A serine at the head of a helix, flanked by an aspartate and an isoleucine, is the landmark of this site on an acyl carrier protein from Streptosporangiales. In this protein family, that serine normally bears the phosphopantetheine arm that holds acyl groups. The binder is a nanobody. All structures and binding effects described here come from computation, not from measurement.

Target sequence: MSPSEENVTAELMTFVRTRFLDGDPGGELEETSPLLEWGVLDSINSAVLLTFLNERWGDDVDLETIAARDFATVRGIAAMICARSAYPRSATSRSSSATS

Starting nanobody sequence: EVQLVESGGGLVQPGGSLRLSCAASGVTFRFDAMGWFRQAPGKGREFVATHTNEGGGGRTNYADSVKGRFTISRDNAGNSVYLQMNSLRAEDTAVYYCLFLHIDEGEGGIYRFYWGQGTQVTVSS

Backbone model:
């Protein structure tokens, strides 16, 4: 169930491009583009992005808290998703789940 | 410990109205954003409405499918958010979830997302 970082990155690039940048007609978005500094991830867009992450990877990944540094770029978000997928956090229900 | 509880869901006929409420408890801070999302059977969770706690009166945003029919609001303390749903349609049938966002600047900036447990809205003739 662990998603590849390449695939996560590609999906996130498409989402950010289409949802937040009107398709990015100037071709300016890169994996390392500083989304927080660009003002792309205001409070509303952060909630919208979180919903997408939860929908796509929320069964495998606990996304209740995210450091700002992990939200800073598409690459950072993808890395966070993949890292958390390898070690899923289910604090109260994990005591009996040795296979995850 | 922050807990969110939704209420106000139910069964209503097309064209009817419902008002959803979501209240946070265990809070020692103010939320930066509050919103509503919904999930119909067999579908993903989709954005409905948000209210940000910014300058003066905040900012609201709505999904195109609900504009003009739904109104998001909050109490003055910022610990409750509401969704007034008018002119309801069968396509509005879903579990509705509230979401609160707190940006905790004390640890280098941490986004903390809090979800409610959901309240069922069923629009059926």
């Amino acid at each position: 169930m662990s998603p590849s970082e390449e695939n996560v990155t590609a999906e996130l690039m498409t989402f950010v491009r289409t949802r937040f940048l009107d398709g990015d007609p100037g071709g300016e978005l890169e994996e390392t583009s500083p989304l927080l500094e660009w003002g792309v991830l205001d409070s509303i867009n952060s909630a919208v992005l979180l919903t997408f992450l939860n929908e796509r990877w929320g069964d495998d990944v606990d996304l209740e808290t995210i450091a700002a540094r992990d939200f800073a770029t598409v690459r950072g978000i993808a890395a966070m998703i993949c890292a958390r997928s390898a070690y899923p956090r289910s604090a109260t229900s994990r005591s009996s789940s040795a296979t995850s | 410990e922050v807990q969110l509880v939704e209420s106000g869901g139910g069964l209503v006929q097309p064209g009817g109205s419902l008002r959803l409420s979501c209240a946070a408890s265990g809070v020692t801070f103010r939320f930066d954003a509050m919103g509503w999302f919904r999930q119909a059977p067999g579908k993903g969770r989709e954005f409905v409405a948000t209210h940000t706690n910014e300058g003066g009166g905040g900012r609201t945003n709505y999904a195109d499918s609900v504009k003009g029919r739904f109104t998001i609001s909050r109490d003055n303390a910022g610990n409750s958010v509401y969704l007034q749903m008018n002119s309801l349609r069968a396509e509005d049938t879903a579990v509705y979830y509230c979401l609160f966002l707190h940006i905790d600047e004390g640890e280098g900036g941490i986004y903390r997302f809090y979800w409610g447990q959901g309240t069922q809205v069923t629009v059926s003739s």

Numbering runs sequentially along each chain, without an antibody numbering scheme. At the start, the binder's CDR2 faces target D42, S43 and I44, and its framework lies against the helix that follows. CDR3 runs beside the target's E64 to A68 stretch, joined to it by backbone hydrogen bonds. Each variant is built on, and compared with, the best design so far, called the working design.

How do T50V and T52S, together in CDR2, rate as a modification to binding? Beneficial, the prediction says. Binder position 50 rests against target I44 before and after. Position 52 trades packing against target S43 for a hydrogen bond to it, while still touching I44. Binder E54 also comes up against S43 and bonds to its backbone, despite the nearby like charge of target D42. A closer polar fit around S43 may explain the gain, though neither replacement is tested alone. Both enter the working design.

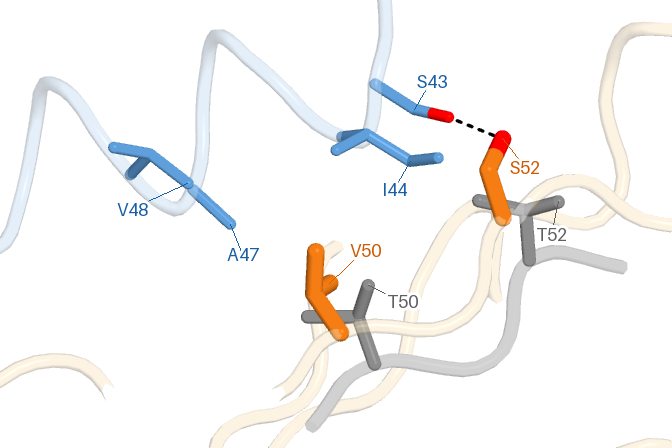
T52S and T50V beside target S43, I44, A47 and V48, with old side chains gray, new ones orange and target residues blue. In every panel, a dashed line is a polar contact in that particular model; the discussion ignores those that don't recur across predictions.

Does the Y111M variant bind less well than the working design? Yes, less well, as modelled. Binder Y111, in CDR3, lies against target S46, I66, A68 and F71 and shares a backbone hydrogen bond with I66. With methionine, the binder cannot be placed reliably, so its new contacts are unknown. A flexible chain may be a poor substitute for a flat ring here. Tyrosine stays.

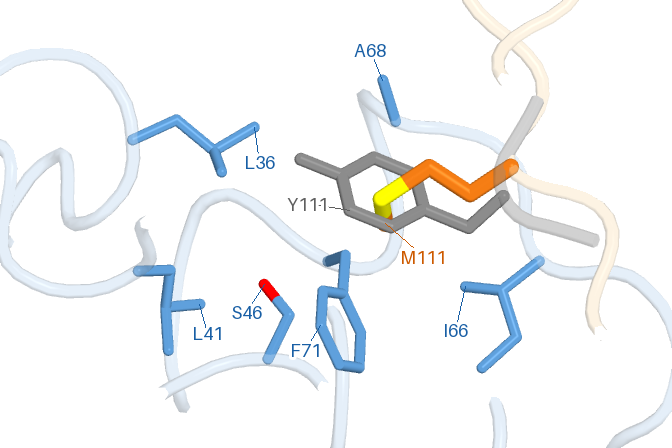
Y111M near target S46, I66, A68 and F71.

Is binding gained or reduced with S52I and Y111M? Greatly reduced, in the prediction. Again no dependable arrangement emerges. The drop exceeds that of Y111M alone, so S52I appears to add harm in this setting. Isoleucine is bulkier and cannot make the side-chain hydrogen bond that binder S52 offers target S43. Neither replacement is kept.

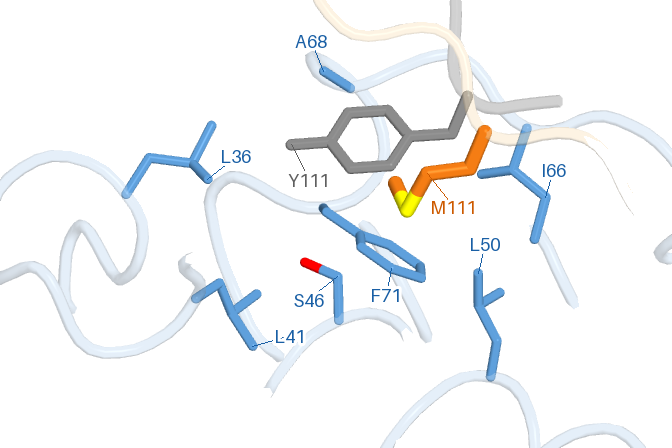
Y111M among target S46, L50, I66, A68 and F71.

How does the pair R59Q and Y111L rate? Harmful, most likely. Binder R59, in CDR2, forms a salt bridge with target D42, whereas neutral glutamine finds no lasting partner. Binder L111 keeps the backbone bond to target I66 and still meets A68 and F71, but its packing with S46 and I66 is gone. Either loss could be responsible, and the pair is dropped.

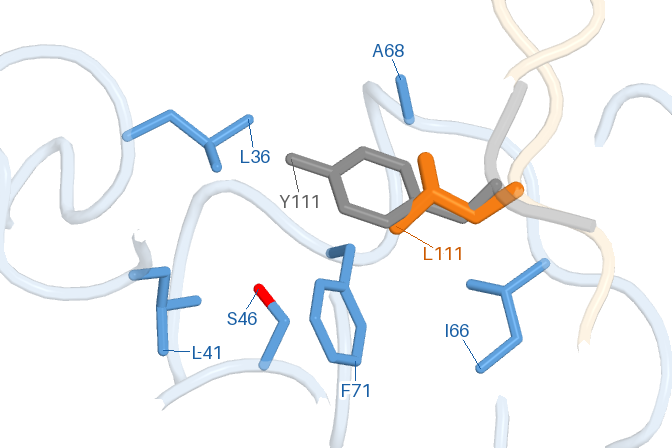
Y111L near target S46, I66, A68 and F71.

Does the variant with S52A and R59Y bind less well than the working design? Yes, weaker binding is predicted. Both new side chains touch target I44, but the hydrogen bond to target S43 and the salt bridge to D42 disappear. Binder E54 also stops packing against S43, and binder N61 leaves I44. Nonpolar contact seems not to repay the lost polar pairings, so S52 and R59 remain.

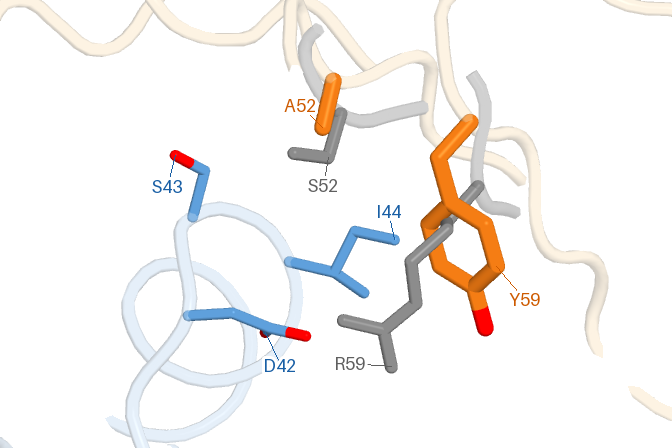
S52A and R59Y beside target D42, S43 and I44.

Is binding gained or reduced with E54A? Reduced, by the computation. Binder E54, in CDR2, sits close to target D42, so removing its negative charge might look helpful. But it also leans on D42 and S43 and hydrogen bonds to the S43 backbone, while alanine only grazes S43. Those contacts apparently outweigh the repulsion, and glutamate is retained.

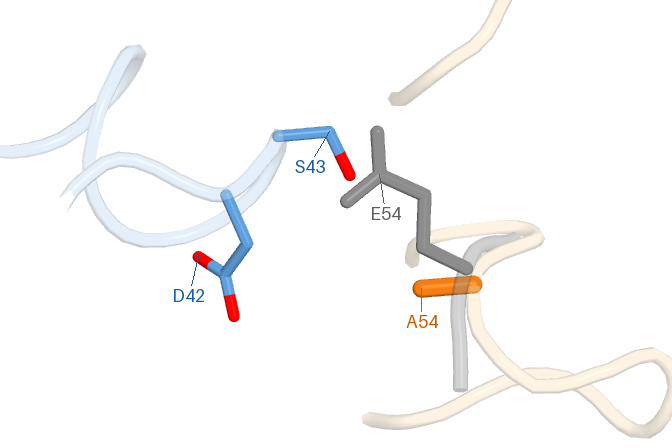
E54A next to target D42 and S43.

How does A33Q rate as a modification? Very harmful, in the model. Binder A33, in CDR1, fits against target S43 with only a methyl group. With glutamine, the complex has no trustworthy predicted arrangement. There is probably too little room for a longer side chain, and alanine stays.

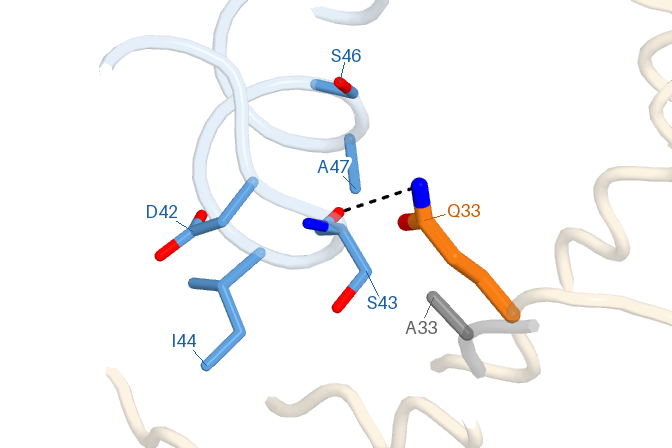
A33Q facing target D42, S43, I44, S46 and A47.

Does the I110W variant bind less well than the working design? No, it is expected to bind about as well. Binder I110, in CDR3, only skims target T65 through A68, while tryptophan settles against T65, I66 and A67. The added contact brings no evident benefit, perhaps because it lies at the edge of the interface. The working design is unchanged.

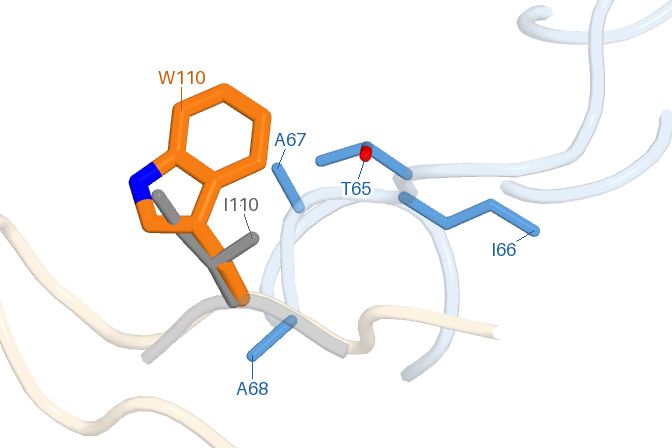
I110W along target T65, I66, A67 and A68.

Is binding gained or reduced with Y111F? Neither; the prediction is about the same. Phenylalanine preserves the binder tyrosine's contacts, including the backbone bond to target I66, and also reaches target L36. Binder F113 adds packing with target E64. Set beside the methionine result, this suggests that the ring matters and the hydroxyl is dispensable. With nothing gained, Y111 remains.

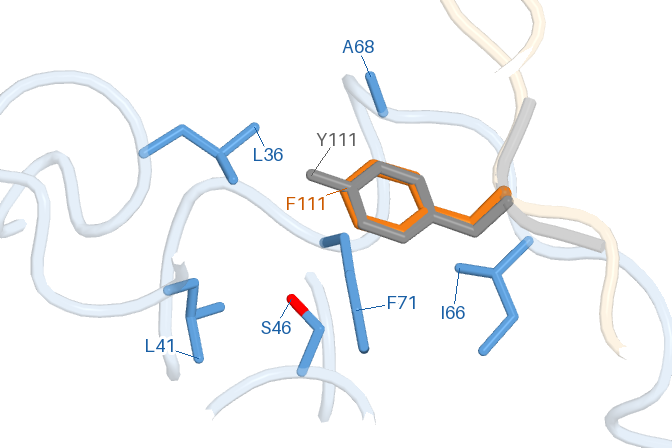
Y111F among target L36, S46, I66, A68 and F71.

How does F113T rate as a modification? Beneficial, most likely. Binder F113, late in CDR3, presses against target L50, I66 and F71. Threonine keeps only L50 of these, along with the backbone hydrogen bond to target E64. The lost contacts do not explain an improvement, though a smaller, beta-branched residue may suit this strand-like pairing. T113 joins the working design.

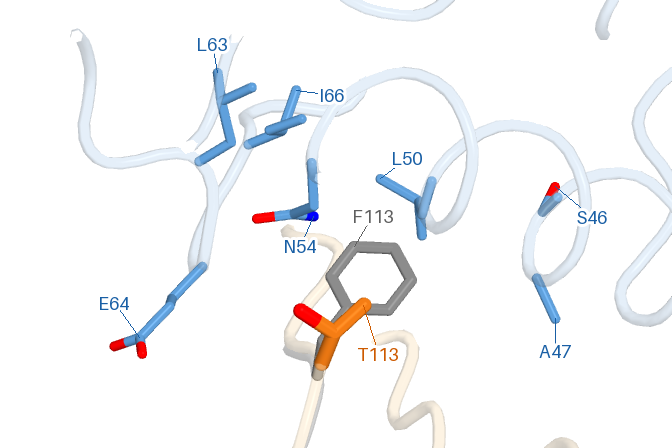
F113T near target L50, L63, E64 and I66.

Does the variant with E105F and I110E, both in CDR3, bind less well than the working design? No, it is predicted to bind better. Binder E105 has no consistent partner, whereas phenylalanine lies against target L36, D42 and S43, and takes a negative charge away from that acidic neighborhood. Binder E110 rests on target T65.

The whole binder also repositions. Its framework F37 gains target N54 and E55, and its R45 gains a backbone hydrogen bond with target D59. Meanwhile binder F47 leaves target V48, binder V50 leaves I44, and binder E54 loses its bond to S43. The credit cannot be divided between the replacements, and both are carried forward.

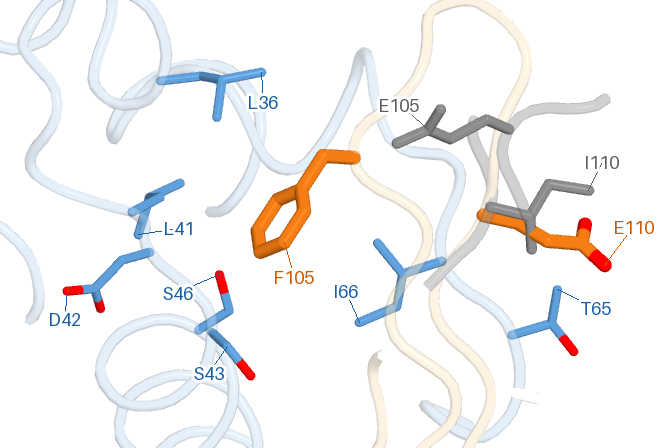
I110E and E105F with target L36, D42, S43, T65 and I66.

Is binding gained or reduced with Y111P and R112L? Sharply reduced, as computed. Binder Y111 now sits against target L50 and F71, still bonded to the I66 backbone. Proline has no backbone NH to donate and merely brushes target I66 to A68. Binder position 112 leaves target T65 and, as leucine, takes over the I66 bond and the F71 contact. CDR3 thus appears to slip out of register, and the binder moves, losing framework contacts with target E55 and D59. Both replacements are discarded.

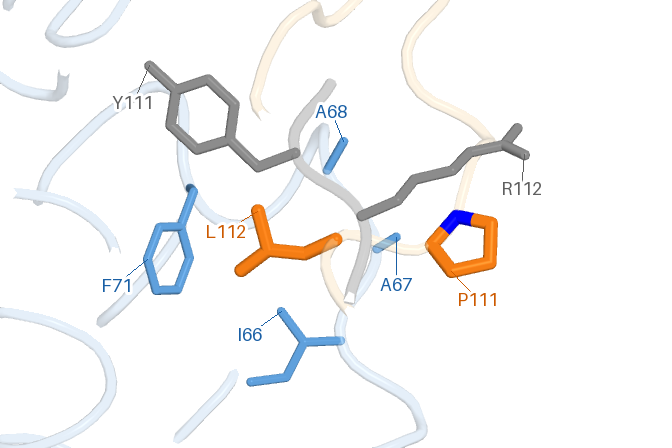
Y111P and R112L near target I66, A67, A68 and F71, with the old binder laid onto the new pose.

How do F105L and T113A rate together? Very harmful, the model indicates. Binder L105 holds none of the phenylalanine's contacts with target L36, D42 and S43. Binder A113 keeps the backbone bond to target E64, but the framework lets go of target N54 and D59, and binder V50 loses target T51. The missing ring is the more visible cause, yet alanine may contribute. Neither is adopted.

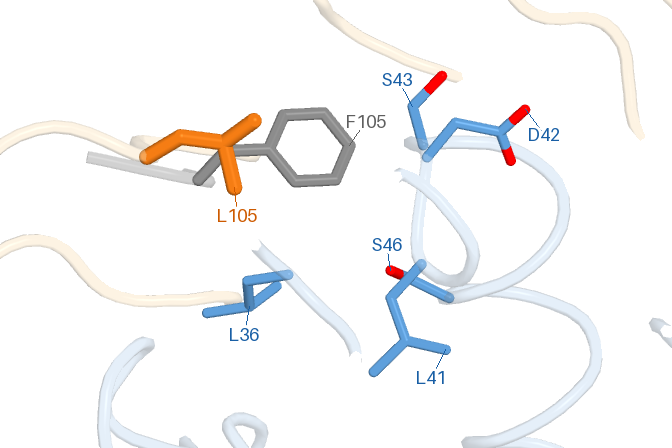
F105L near target L36, D42, S43 and S46.

Does the variant with D104G and Y111R bind less well than the working design? Yes, much less well, in the prediction. Binder D104, in CDR3, has only a glancing contact with target A68, which glycine loses. Binder R111 retains target L50, F71 and the I66 backbone bond. However, the binder shifts, with its F37 leaving target N54 and E55 and its R45 losing D59. A charge in a nonpolar patch or a looser loop could be to blame, and the pair is set aside.

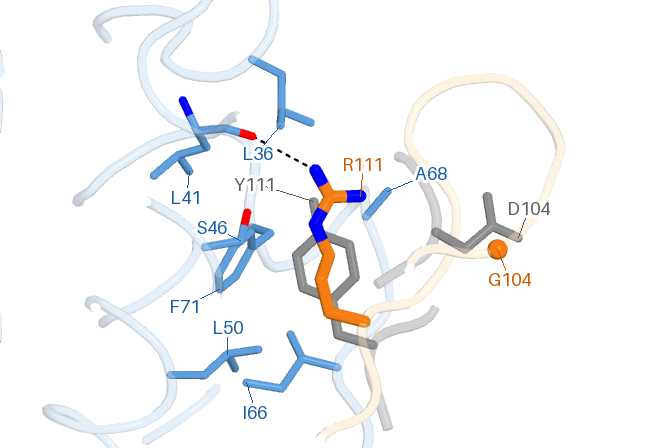
Y111R and D104G with target L50, I66, A68 and F71.

Is binding gained or reduced with I103S and E110G? Heavily reduced, as modelled. Binder I103, in CDR3, covers target S46 and A47, where serine makes no stable contact. Binder G110 gives up the packing with target T65 and only skirts I66 to A68. Framework contacts with target N54, E55 and D59 vanish again. Removing bulk probably leaves CDR3 less well supported, though the two effects are not separated. I103 and E110 stay.

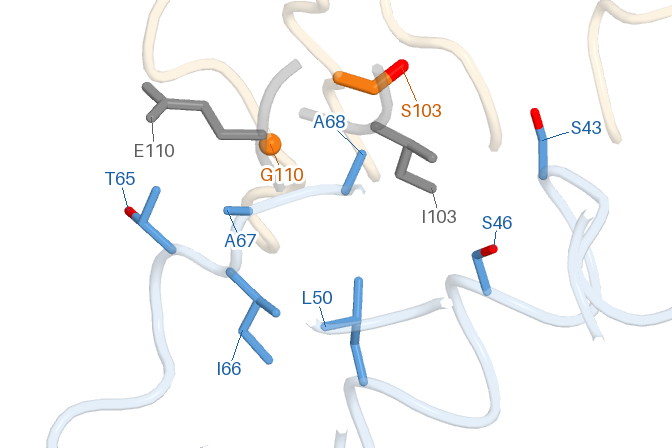
E110G and I103S near target S46, L50, T65 and I66.

How does F105H rate as a modification? Neutral, most likely. Binder H105 keeps the contact with target L36 but not those with D42 and S43. Elsewhere, binder S52 gains packing with target S43, and binder Y111 with target A68. A ring that reaches L36 may be enough at this position. The working design keeps phenylalanine.

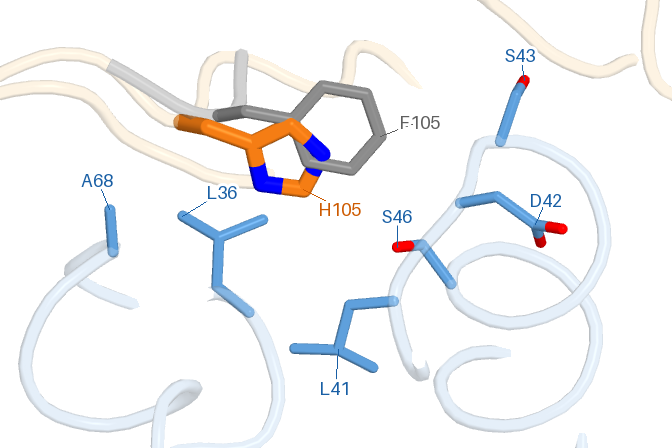
F105H beside target L36, D42 and S43.

Does the variant with D104V and R112W bind less well than the working design? Yes, according to the prediction. Binder position 104 still just grazes target A68, and position 112 still lies against target T65, so the contacts do not explain the decline. Both replacements swap a charged side chain for a hydrophobic one without finding a new partner. Neither is kept.

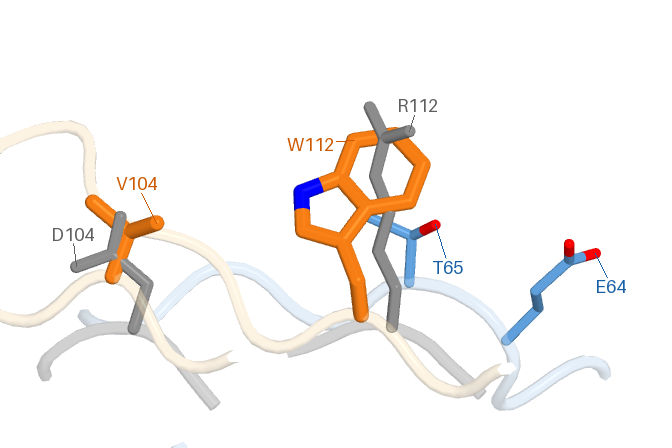
R112W and D104V with target E64 and T65.

Is binding gained or reduced with T113F? Strongly reduced, in the model. Restoring the binder's original phenylalanine adds contact with target L50 and keeps the backbone bond to E64. But the binder moves, regaining target V48 and I44 through its F47 and V50 while its framework loses target N54, E55 and D59. This echoes the earlier F113T result and suggests that a large ring here obstructs the preferred seating. Threonine stays.

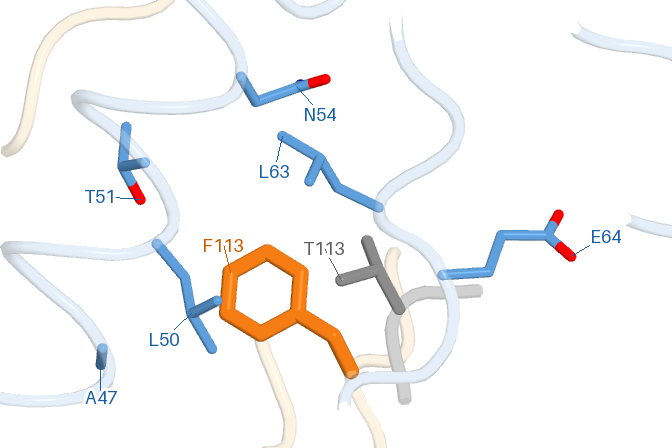
T113F near target L50, T51, N54 and E64.

The best design overall carries T50V, T52S, E105F, I110E and F113T. It is predicted to bind far better than the starting nanobody, with moderate confidence in the modelled interface.

Final sequence: EVQLVESGGGLVQPGGSLRLSCAASGVTFRFDAMGWFRQAPGKGREFVAVHSNEGGGGRTNYADSVKGRFTISRDNAGNSVYLQMNSLRAEDTAVYYCLFLHIDFGEGGEYRTYWGQGTQVTVSS

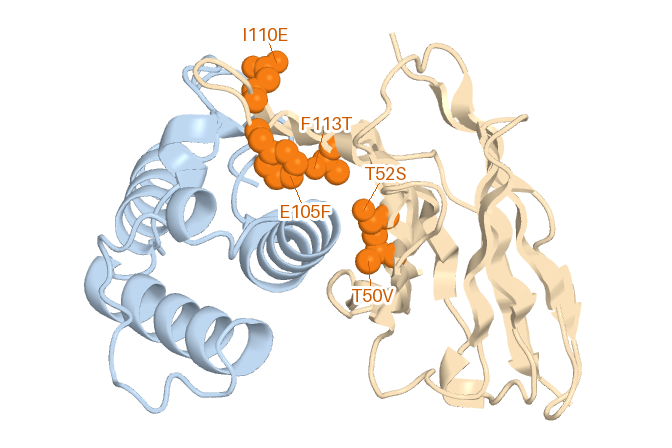
The whole final complex, with the target pale blue, the binder pale orange and side chains that differ from the start as orange spheres.

Around target D42 and S43, the predictions favor a close polar fit: a small hydroxyl at binder 52, glutamate at 54 and arginine at 59, with a small residue at 33. The support for 52 and 59 comes from paired replacements. Along the target's E64 to A68 stretch, they favor keeping the backbone hydrogen bonds from binder 109, 111 and 113.

For side-chain packing, they favor an aromatic ring at binder 111 by target F71, and compact threonine at 113. More tentatively, they favor a ring at 105 by target L36 and a hydrophobic residue at 103 over target S46 and A47. The best modelled seating also brings binder F37, R45 and F47 against the target's T51 to D59 region.

The predictions discourage bulk at binder 33, 52 and 113, non-aromatic residues at 111, and stripping away the polar partners of target D42 and S43. Extra contact alone, as with tryptophan at binder 110, brings no predicted reward.